# A nanobody against a sigma-70 region 4 domain protein

The target is an RNA polymerase sigma-70 region 4 domain-containing protein from Lachnospiraceae.

Target sequence: MEKNYKYYIENSLKSEKGIVKKRLLKWGGALNMCDMRQEEINRIKRTCENTVKIYSQNFMDIEHTTVRNFEKIKNEFEKEIERLYLDIENIIKEKRIMDEYIKELIPIEQEFLYLKYRKGYDFNFVAMKMNVSRSQVFRIKDAAIDNLIEIIKNHENEIF

Starting nanobody, numbered sequentially along the chain: QVQLQESGGGLVQAGGSLRLSCAASGTSYIILTMGWYRQAPGKEREFVATIFLVTTTNYADSVKGRFTISRDNAKNTVYLQMNSLKPEDTAVYYCAVEAYPRGGDDDEITYWGQGTQVTVSS

Predicted starting complex, target first:
Amino acid sequence: MEKNYKYYIENSLKSEKGIVKKRLLKWGGALNMCDMRQEEINRIKRTCENTVKIYSQNFMDIEHTTVRNFEKIKNEFEKEIERLYLDIENIIKEKRIMDEYIKELIPIEQEFLYLKYRKGYDFNFVAMKMNVSRSQVFRIKDAAIDNLIEIIKNHENEIF
Amino acid sequence: QVQLQESGGGLVQAGGSLRLSCAASGTSYIILTMGWYRQAPGKEREFVATIFLVTTTNYADSVKGRFTISRDNAKNTVYLQMNSLKPEDTAVYYCAVEAYPRGGDDDEITYWGQGTQVTVSS
């Protein structure tokens, strides 16, 4: 009975840690995810410009159907661009929320999260940059995640 | 650098309408917020309206219900539809864009247009 209750509590906390780690991965990768979407937007705009040039230069077919097909293609490009910008909006909104939560942590925990999740360093290199042992880095990580869980609960009622 | 091109200002009678446009160019940036500020002679520049990417808009209380901000993200162009104009709306209207450079830190930079005059006569 007591072992099963303790196991359930530990599994619940692991689920919360999993959620926070997922949010931290999104937070740390946010700028790269936005850059990838902007690169796709730029590629679509270039493709649209080339399509317009092909139609205007060829003068091969000025039928009503050809004009309507061109407008349909242009509309599809514009819809995809809007979808990509909406992705960027959601990524930045989430990043900004996490930025504010991370600011509530003590400085050493903030430095750890920046090095690990924003810069993407492995734990050995993080330990070197912070001038602490590898085991100290894991203690700092555990504290940062536990504190973030509480910060999120305080701000985002019923999110867990 | 983000380059801004404003248009659409002019002289209009009270109760009339104008539509301002501001096109942003530059592929090395991610453009987040586009919006409008205004400055009447002898006054500080004041917020009018903003749109964040696609869905999030904000308006000054003095223009709510009369002005509508919108954005064409395919053209990187923001519009301000100004209806039911009043003499108090007379000002130089400035396009403002918040962006950050691709591949860098997320330090946002605000870029300003040159301004376009809106004059509302009674």
């Amino acid at each position: 009975m007591e072992k099963n209750y303790k196991y359930y509590i530990e599994n619940s906390l692991k689920s919360e840690k999993g959620i926070v780690k997922k949010r931290l991965l999104k937070w740390g990768g946010a700028l790269n995810m936005c850059d990838m979407r902007q690169e796709e937007i730029n590629r679509i705009k270039r493709t649209c410009e080339n399509t317009v040039k092909i139609y205007s230069q060829n003068f091969m077919d000025i039928e009503h159907t050809t004009v309507r097909n061109f407008e349909k293609i242009k509309n599809e490009f514009e819809k995809e661009i809007e979808r990509l910008y909406l992705d960027i909006e959601n990524i930045i909104k989430e990043k900004r929320i996490m930025d504010e939560y991370i600011k509530e942590l003590i400085p050493i925990e903030q430095e750890f999260l920046y090095l690990k999740y924003r810069k993407g360093y492995d734990f050995n290199f993080v330990a070197m940059k912070m001038n602490v042992s590898r085991s100290q880095v894991f203690r700092i990580k555990d504290a940062a995640i536990d504190n973030l869980i509480e910060i999120i609960k305080n701000h985002e009622n019923e999110i867990f | 650098q983000v380059q801004l091109q404003e248009s659409g200002g002019g002289l209009v009678q009270a109760g009339g309408s104008l539509r301002l446009s501001c096109a942003a160019s530059g592929t090395s940036y991610i453009i987040l917020t586009m919006g409008w500020y205004r400055q009447a002679p002898g006054k500080e520049r004041e917020f009018v309206a903003t749109i964040f990417l696609v869905t999030t808009t904000n308006y000054a209380d003095s223009v709510k219900g009369r002005f509508t901000i919108s954005r064409d993200n395919a053209k990187n162009t923001v519009y301000l539809q100004m209806n039911s104009l009043k003499p108090e709306d007379t000002a130089v209207y400035y396009c403002a864009v918040e962006a950050y450079p691709r591949g860098g830190d997320d330090d946002e930079i605000t870029y300003w247009g040159q301004g376009t005059q809106v004059t509302v006569s009674s």

All structures and binding effects described here come from computation rather than measurement.

## CDR2 and the end of CDR3

The first trial makes the replacement V54S in the nanobody's CDR2, and it comes out far behind the starting design in the prediction. Val54 lies against the target's Glu82, Tyr85 and Leu86, with its backbone hydrogen-bonded to Glu89. With serine, the model cannot place the nanobody reliably. Presumably a small polar side chain leaves this largely nonpolar patch poorly covered, and the starting design remains the incumbent.

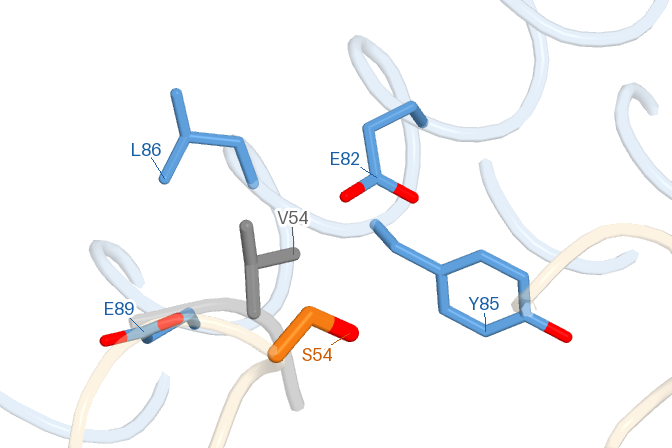
V54S laid onto the earlier pose beside target Glu82, Tyr85, Leu86 and Glu89, with the old side chain gray, the new one orange and target residues blue. In every panel, a dashed line is a polar contact in that particular model; only those that persist from model to model count as bonds in the text.

Next come F52H and T55W together, both in CDR2, and the pair underperforms badly in silico. Phe52 spreads over the target's Glu89, Ile92, Lys93 and Arg96, while Thr55 hydrogen-bonds to Glu89 through backbone and side chain. Histidine is more polar than phenylalanine, and tryptophan trades threonine's hydroxyl for bulk. No dependable complex emerges, and this trial cannot apportion the blame.

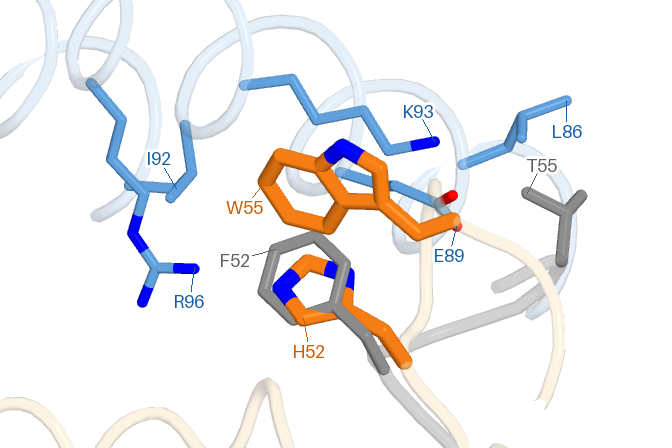
F52H and T55W laid onto the earlier pose, near target Leu86, Glu89, Ile92, Lys93 and Arg96.

F52W on its own makes the nanobody much less likely to bind, by the model. Again the binding arrangement is uncertain. Tryptophan is still aromatic, so the likely problem is fit: the surface formed by the target's Ile92 and the long side chains around it may suit a phenyl ring specifically.

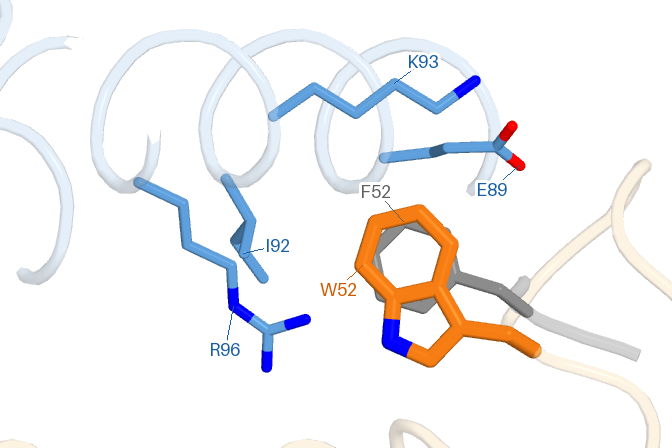
F52W with target Glu89, Ile92, Lys93 and Arg96.

T110D, at the end of CDR3, is predicted to be harmless but brings no gain. Neither side chain holds a lasting contact with the target. Elsewhere, the target's Arg96 gains a salt bridge to the nanobody's Glu98 and loses touch with its Phe52, while the nanobody's Asp106 lets go of target Leu31 and Lys95. The incumbent stays.

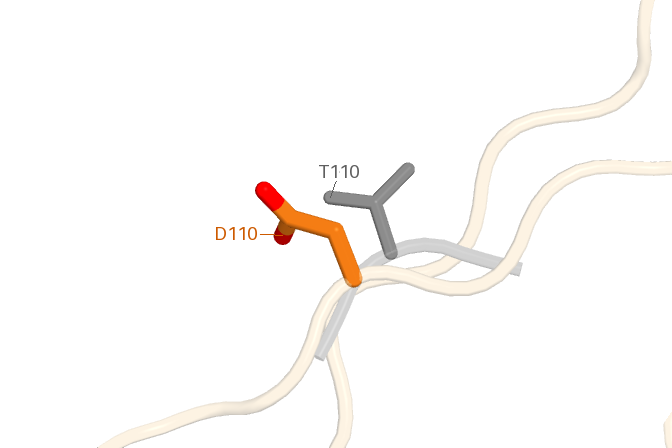
T110D, with no target residue near enough to draw.

Back in CDR2, V54R is predicted to be very harmful. Arginine might seem a good partner for the target's Glu82 and Glu89, but the model finds no trustworthy way to dock it. Taken with serine, this suggests that valine's compact, nonpolar fit against target Tyr85 and Leu86 matters more than the nearby charges.

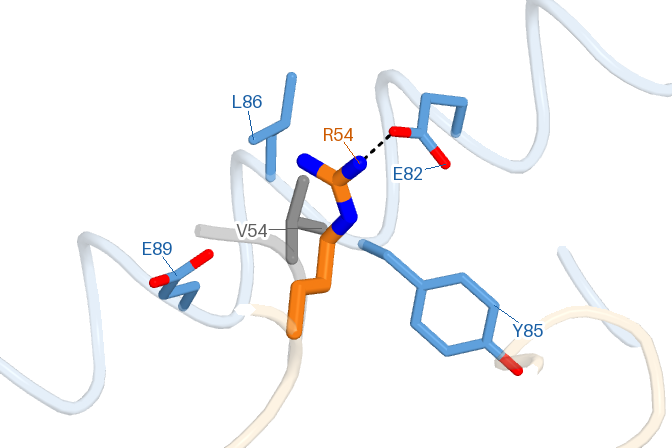
V54R with target Glu82, Tyr85, Leu86 and Glu89.

## Around the target's Leu31, Cys34 and Ile92

I30L, in CDR1, underperforms the incumbent in silico. Ile30 touches the target's Cys34 and Gln38, whereas leucine keeps only Cys34. The nanobody's Leu32 does settle against target Ile92, and its Gly103 backbone bonds to target Asp35, but the variant still trails. Since the two side chains are isomers, the position of the branch is probably what counts.

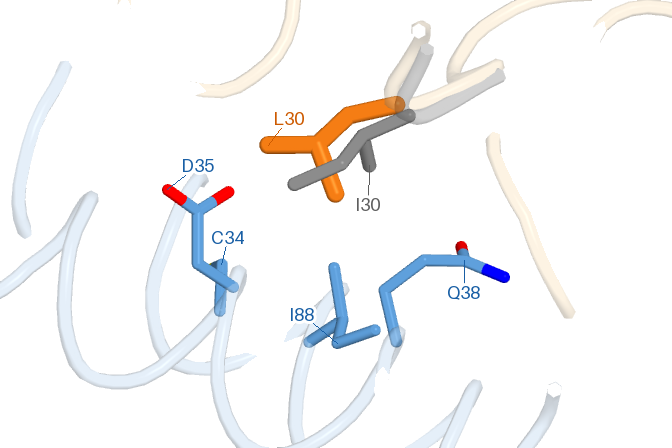
I30L with target Cys34, Asp35, Gln38 and Ile88.

The reverse swap nearby, L32I, comes out level in the prediction. Leu32 only grazes the target's Ile92 and Arg96. Isoleucine makes firmer contact with Ile92, and the nanobody's Ile30 now also reaches target Asp35 and Ile88. The added contacts bring no evident advantage, and the replacement is not kept.

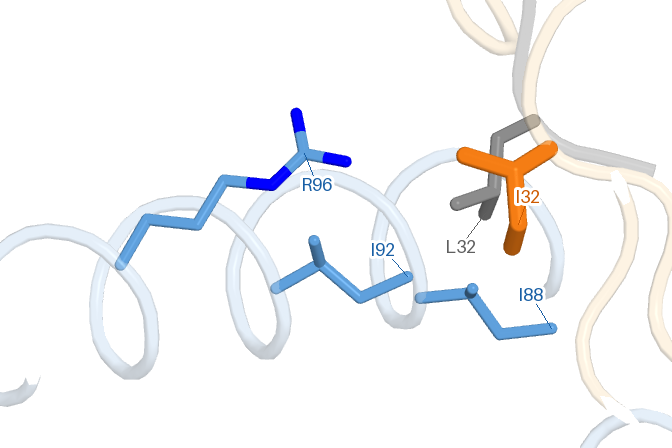
L32I with target Ile88, Ile92 and Arg96.

With Y100D in CDR3, the nanobody is less likely to bind, by the model. Tyr100 rests against the target's Leu31 and Ile92; aspartate makes no persistent contact, and the nanobody docks differently. A short acid cannot cover those hydrophobic residues, and it may also be unwelcome near the target's Asp35.

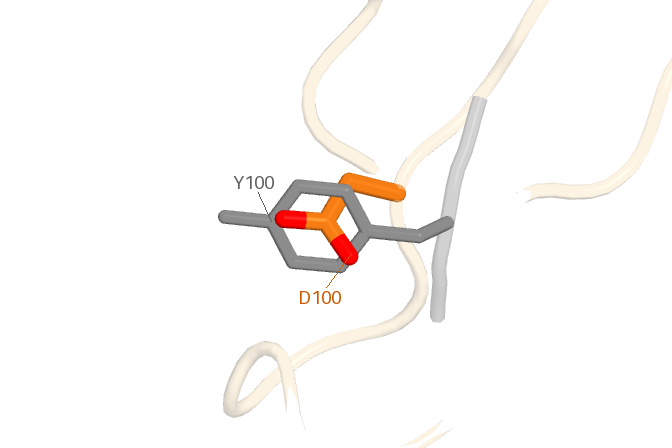
Y100D, with the old binder laid onto the new pose and no target residue near enough to draw.

## Leu53 and the flanking loops

L53Y, in CDR2, falls far behind in the prediction. Leu53 nestles against the target's Tyr85, Ile88 and Glu89, and with tyrosine the model no longer settles on a credible complex. A long, rigid ring is probably too much for a spot that leucine already fills.

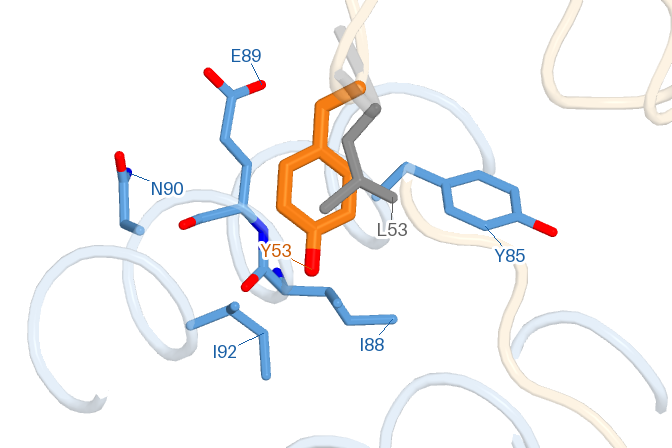
L53Y laid onto the earlier pose, near target Tyr85, Ile88, Glu89, Asn90 and Ile92.

Pairing L53Y with R102K in CDR3 also underperforms by a wide margin in silico. Arg102 lies along the target's Asp35 and Gln38 and forms salt bridges with Asp35 and Glu39. Lysine retains the charge, but the placement is again unreliable. Because L53Y does this unaided, we learn little about the lysine.

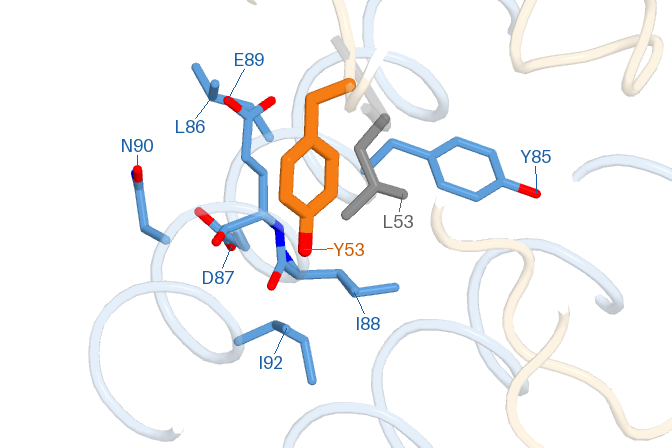
L53Y from the paired variant, laid onto the earlier pose along target residues Tyr85 to Asn90 and Ile92.

D106S, in CDR3, is predicted to be neutral. Asp106 touches the target's Leu31 and forms salt bridges with Lys95 and Arg118, but it also sits close to the like-charged target Asp99. Serine gives all of this up, and target Arg96 again exchanges the nanobody's Phe52 for Glu98. Attraction and repulsion may have roughly cancelled at Asp106; the incumbent is unchanged.

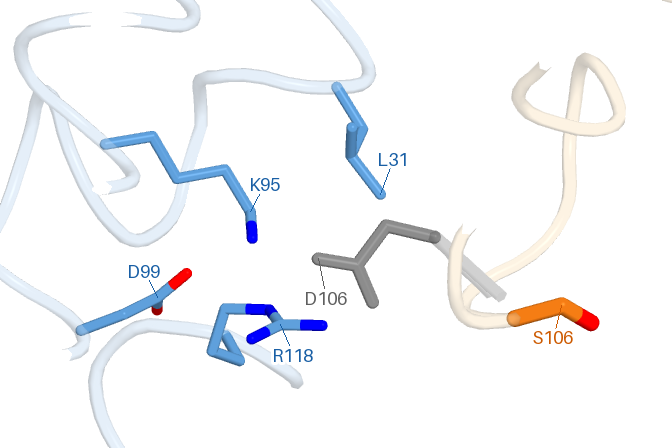
D106S with target Leu31, Lys95, Asp99 and Arg118.

The conservative L53I comes out behind in the prediction. Isoleucine touches the same target residues as leucine: Tyr85, Ile88 and Glu89. However, the nanobody's Thr56 loses its hydrogen bond to Glu89, while its Glu98 picks up target Arg96. Branching nearer the backbone may nudge CDR2 out of position, so this site seems to select for shape as well as size.

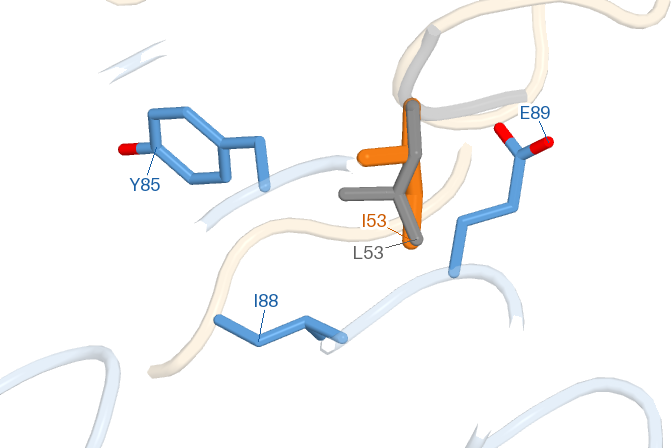
L53I with target Tyr85, Ile88 and Glu89.

I30W, in CDR1, leaves the nanobody far less likely to bind, by the model. Where isoleucine fitted against the target's Cys34 and Gln38, tryptophan yields no convincing complex. With leucine also disfavored, I read this as a snug site with little room for a large ring.

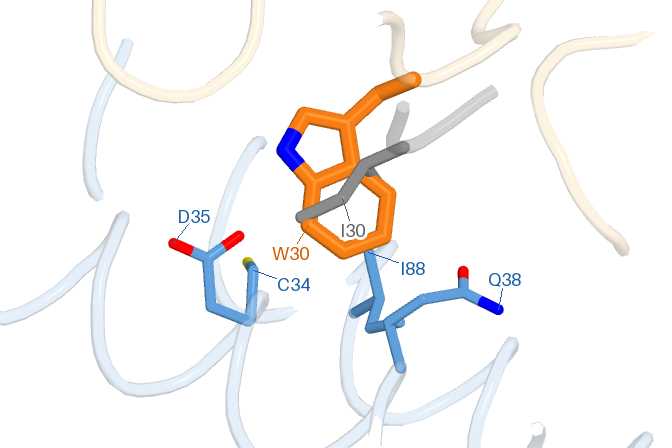
I30W with target Cys34, Asp35, Gln38 and Ile88.

## The CDR3 contacts and the Tyr85 helix

S28G in CDR1 and R102L in CDR3 arrive together, and the pair outperforms the incumbent in silico. The nanobody's position 28 stays clear of lasting contact either way. Leu102 still lies against the target's Asp35 and Gln38, but without arginine's salt bridges to Asp35 and Glu39. The nanobody's Gly103 backbone now bonds to Asp35, its Leu32 meets target Ile92, and its Asp106 leaves target Leu31.

Exposed salt bridges often repay little of the cost of shedding water, and glycine may let CDR1 relax, but neither replacement can be credited separately. Both pass into the new incumbent.

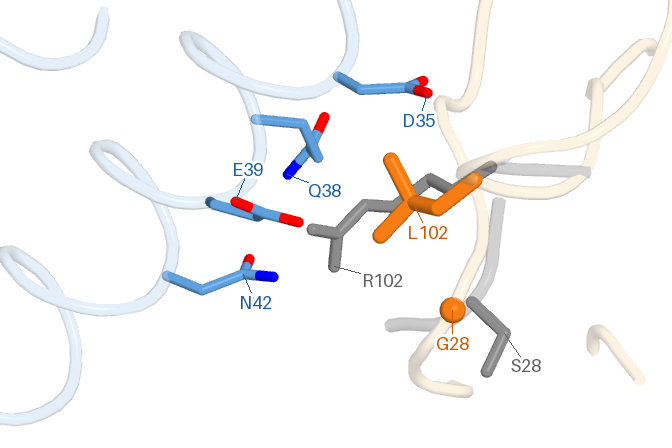
R102L and S28G, with target Asp35, Gln38, Glu39 and Asn42.

On that background, Y100R is predicted to be helpful. In the incumbent, Tyr100 touches the target's Leu31 and hydrogen-bonds to Asp35. Arginine keeps the Leu31 contact, adds a hydrogen bond to that residue's backbone, and forms a salt bridge with Asp35. Its long stem and positive tip seem to suit this mixed surface, consistent with the poor showing of aspartate here. Arg100 joins the incumbent.

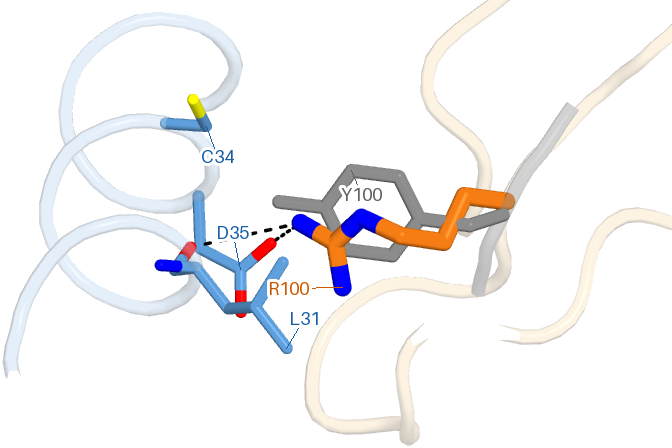
Y100R with target Leu31, Cys34 and Asp35.

G103D, further along CDR3, underperforms severely in silico. The backbone hydrogen bond to the target's Asp35 survives, but the new carboxylate sits close to that same acid. The nanobody shifts, and its Thr56 loses a hydrogen bond to target Glu89. Charge repulsion is the likeliest cause, though losing glycine's backbone freedom could contribute.

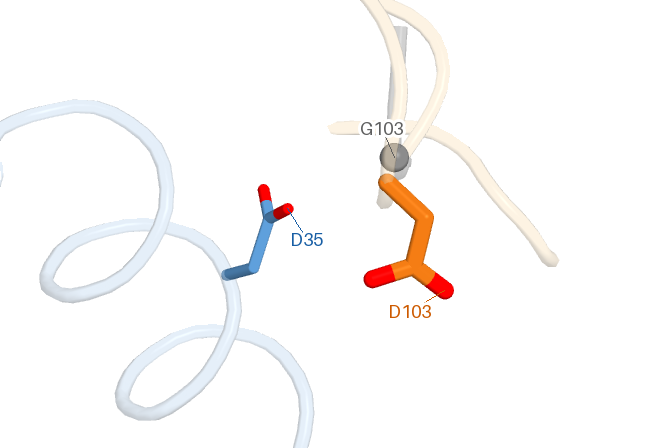
G103D beside target Asp35.

D106V comes out ahead in the prediction. Valine has no lasting target contact, so the salt bridges to target Lys95 and Arg118 go, along with the close approach to Asp99. The nanobody's neighboring Asp105 takes over Arg118 and touches target Leu31, and its Thr56 gains a backbone hydrogen bond to target Glu89.

The benefit therefore looks indirect. Removing the acid may not be the whole explanation, since serine here was neutral, albeit on the starting background. Val106 is carried forward.

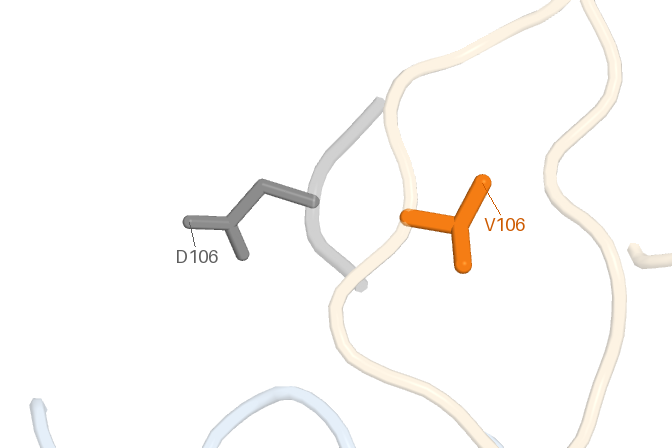
D106V, with the old binder laid onto the new pose and no target residue near enough to draw.

In CDR2, V54N is predicted to be strongly harmful. Asparagine hydrogen-bonds to the side chain and backbone of the target's Glu82 and retains the Tyr85 contact and the backbone bond to Glu89, but it loses Leu86. The nanobody's Thr55 also drops its backbone bond to Glu89, and its Asp105 trades target Leu31 for a hydrogen bond to Tyr114. As with serine and arginine, polarity appears a poor substitute for valine's nonpolar fit.

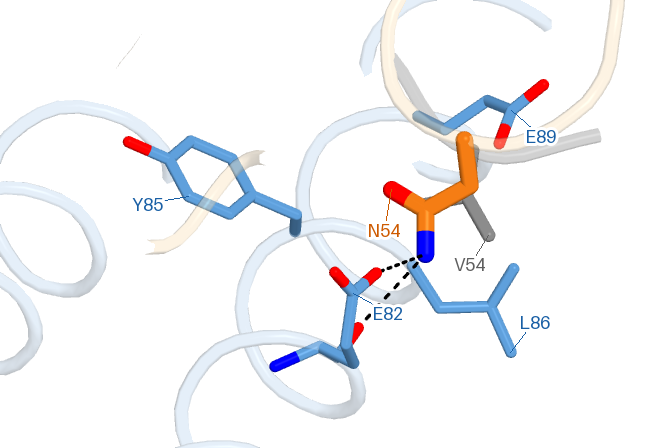
V54N with target Glu82, Tyr85, Leu86 and Glu89.

## The interface as a whole

The best design carries S28G, Y100R, R102L and D106V. It comes out far ahead of the start in the prediction, with a confidently modelled interface.

Final nanobody: QVQLQESGGGLVQAGGSLRLSCAASGTGYIILTMGWYRQAPGKEREFVATIFLVTTTNYADSVKGRFTISRDNAKNTVYLQMNSLKPEDTAVYYCAVEARPLGGDVDEITYWGQGTQVTVSS

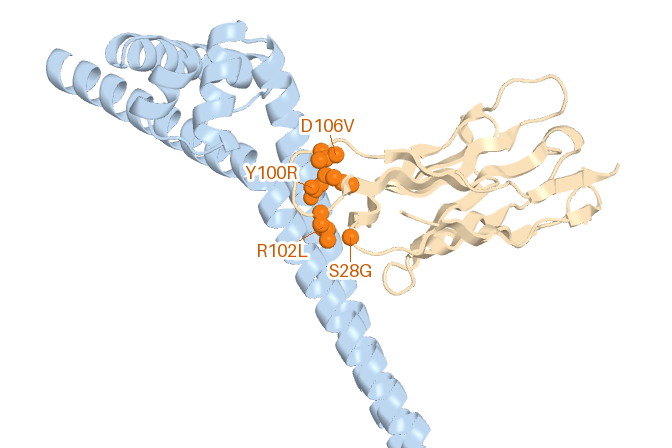
The final complex, with the target pale blue, the nanobody pale orange and the side chains that differ from the start as orange spheres.

The predictions favor a closely fitted, nonpolar CDR2 against the target helix running from Glu82 to Arg96. That means Phe52 over target Ile92, Leu53 against target Tyr85 and Ile88, and Val54 against target Tyr85 and Leu86. The nanobody's Thr55 and Thr56 hydrogen-bond to target Glu89. Its framework residues Asn73 and Ala74, never varied, extend the contact to target Lys45 and Glu78.

On the helix bearing the target's Leu31 to Gln38, the model prefers isoleucine at nanobody position 30, a long cationic side chain at 100 to pair with target Asp35, and glycine at 103. Leucine serves at 102, although its gain is inseparable from Gly28. At the edge, the nanobody's Asp105 and Glu108 pair with target Arg118 and Arg96, while position 106 does better as valine than as an acid.

The predictions argue against larger rings at nanobody positions 30, 52 and 53, altered branching at 30 and 53, polar side chains at 54, and acids at 100 or 103, near the target's Asp35.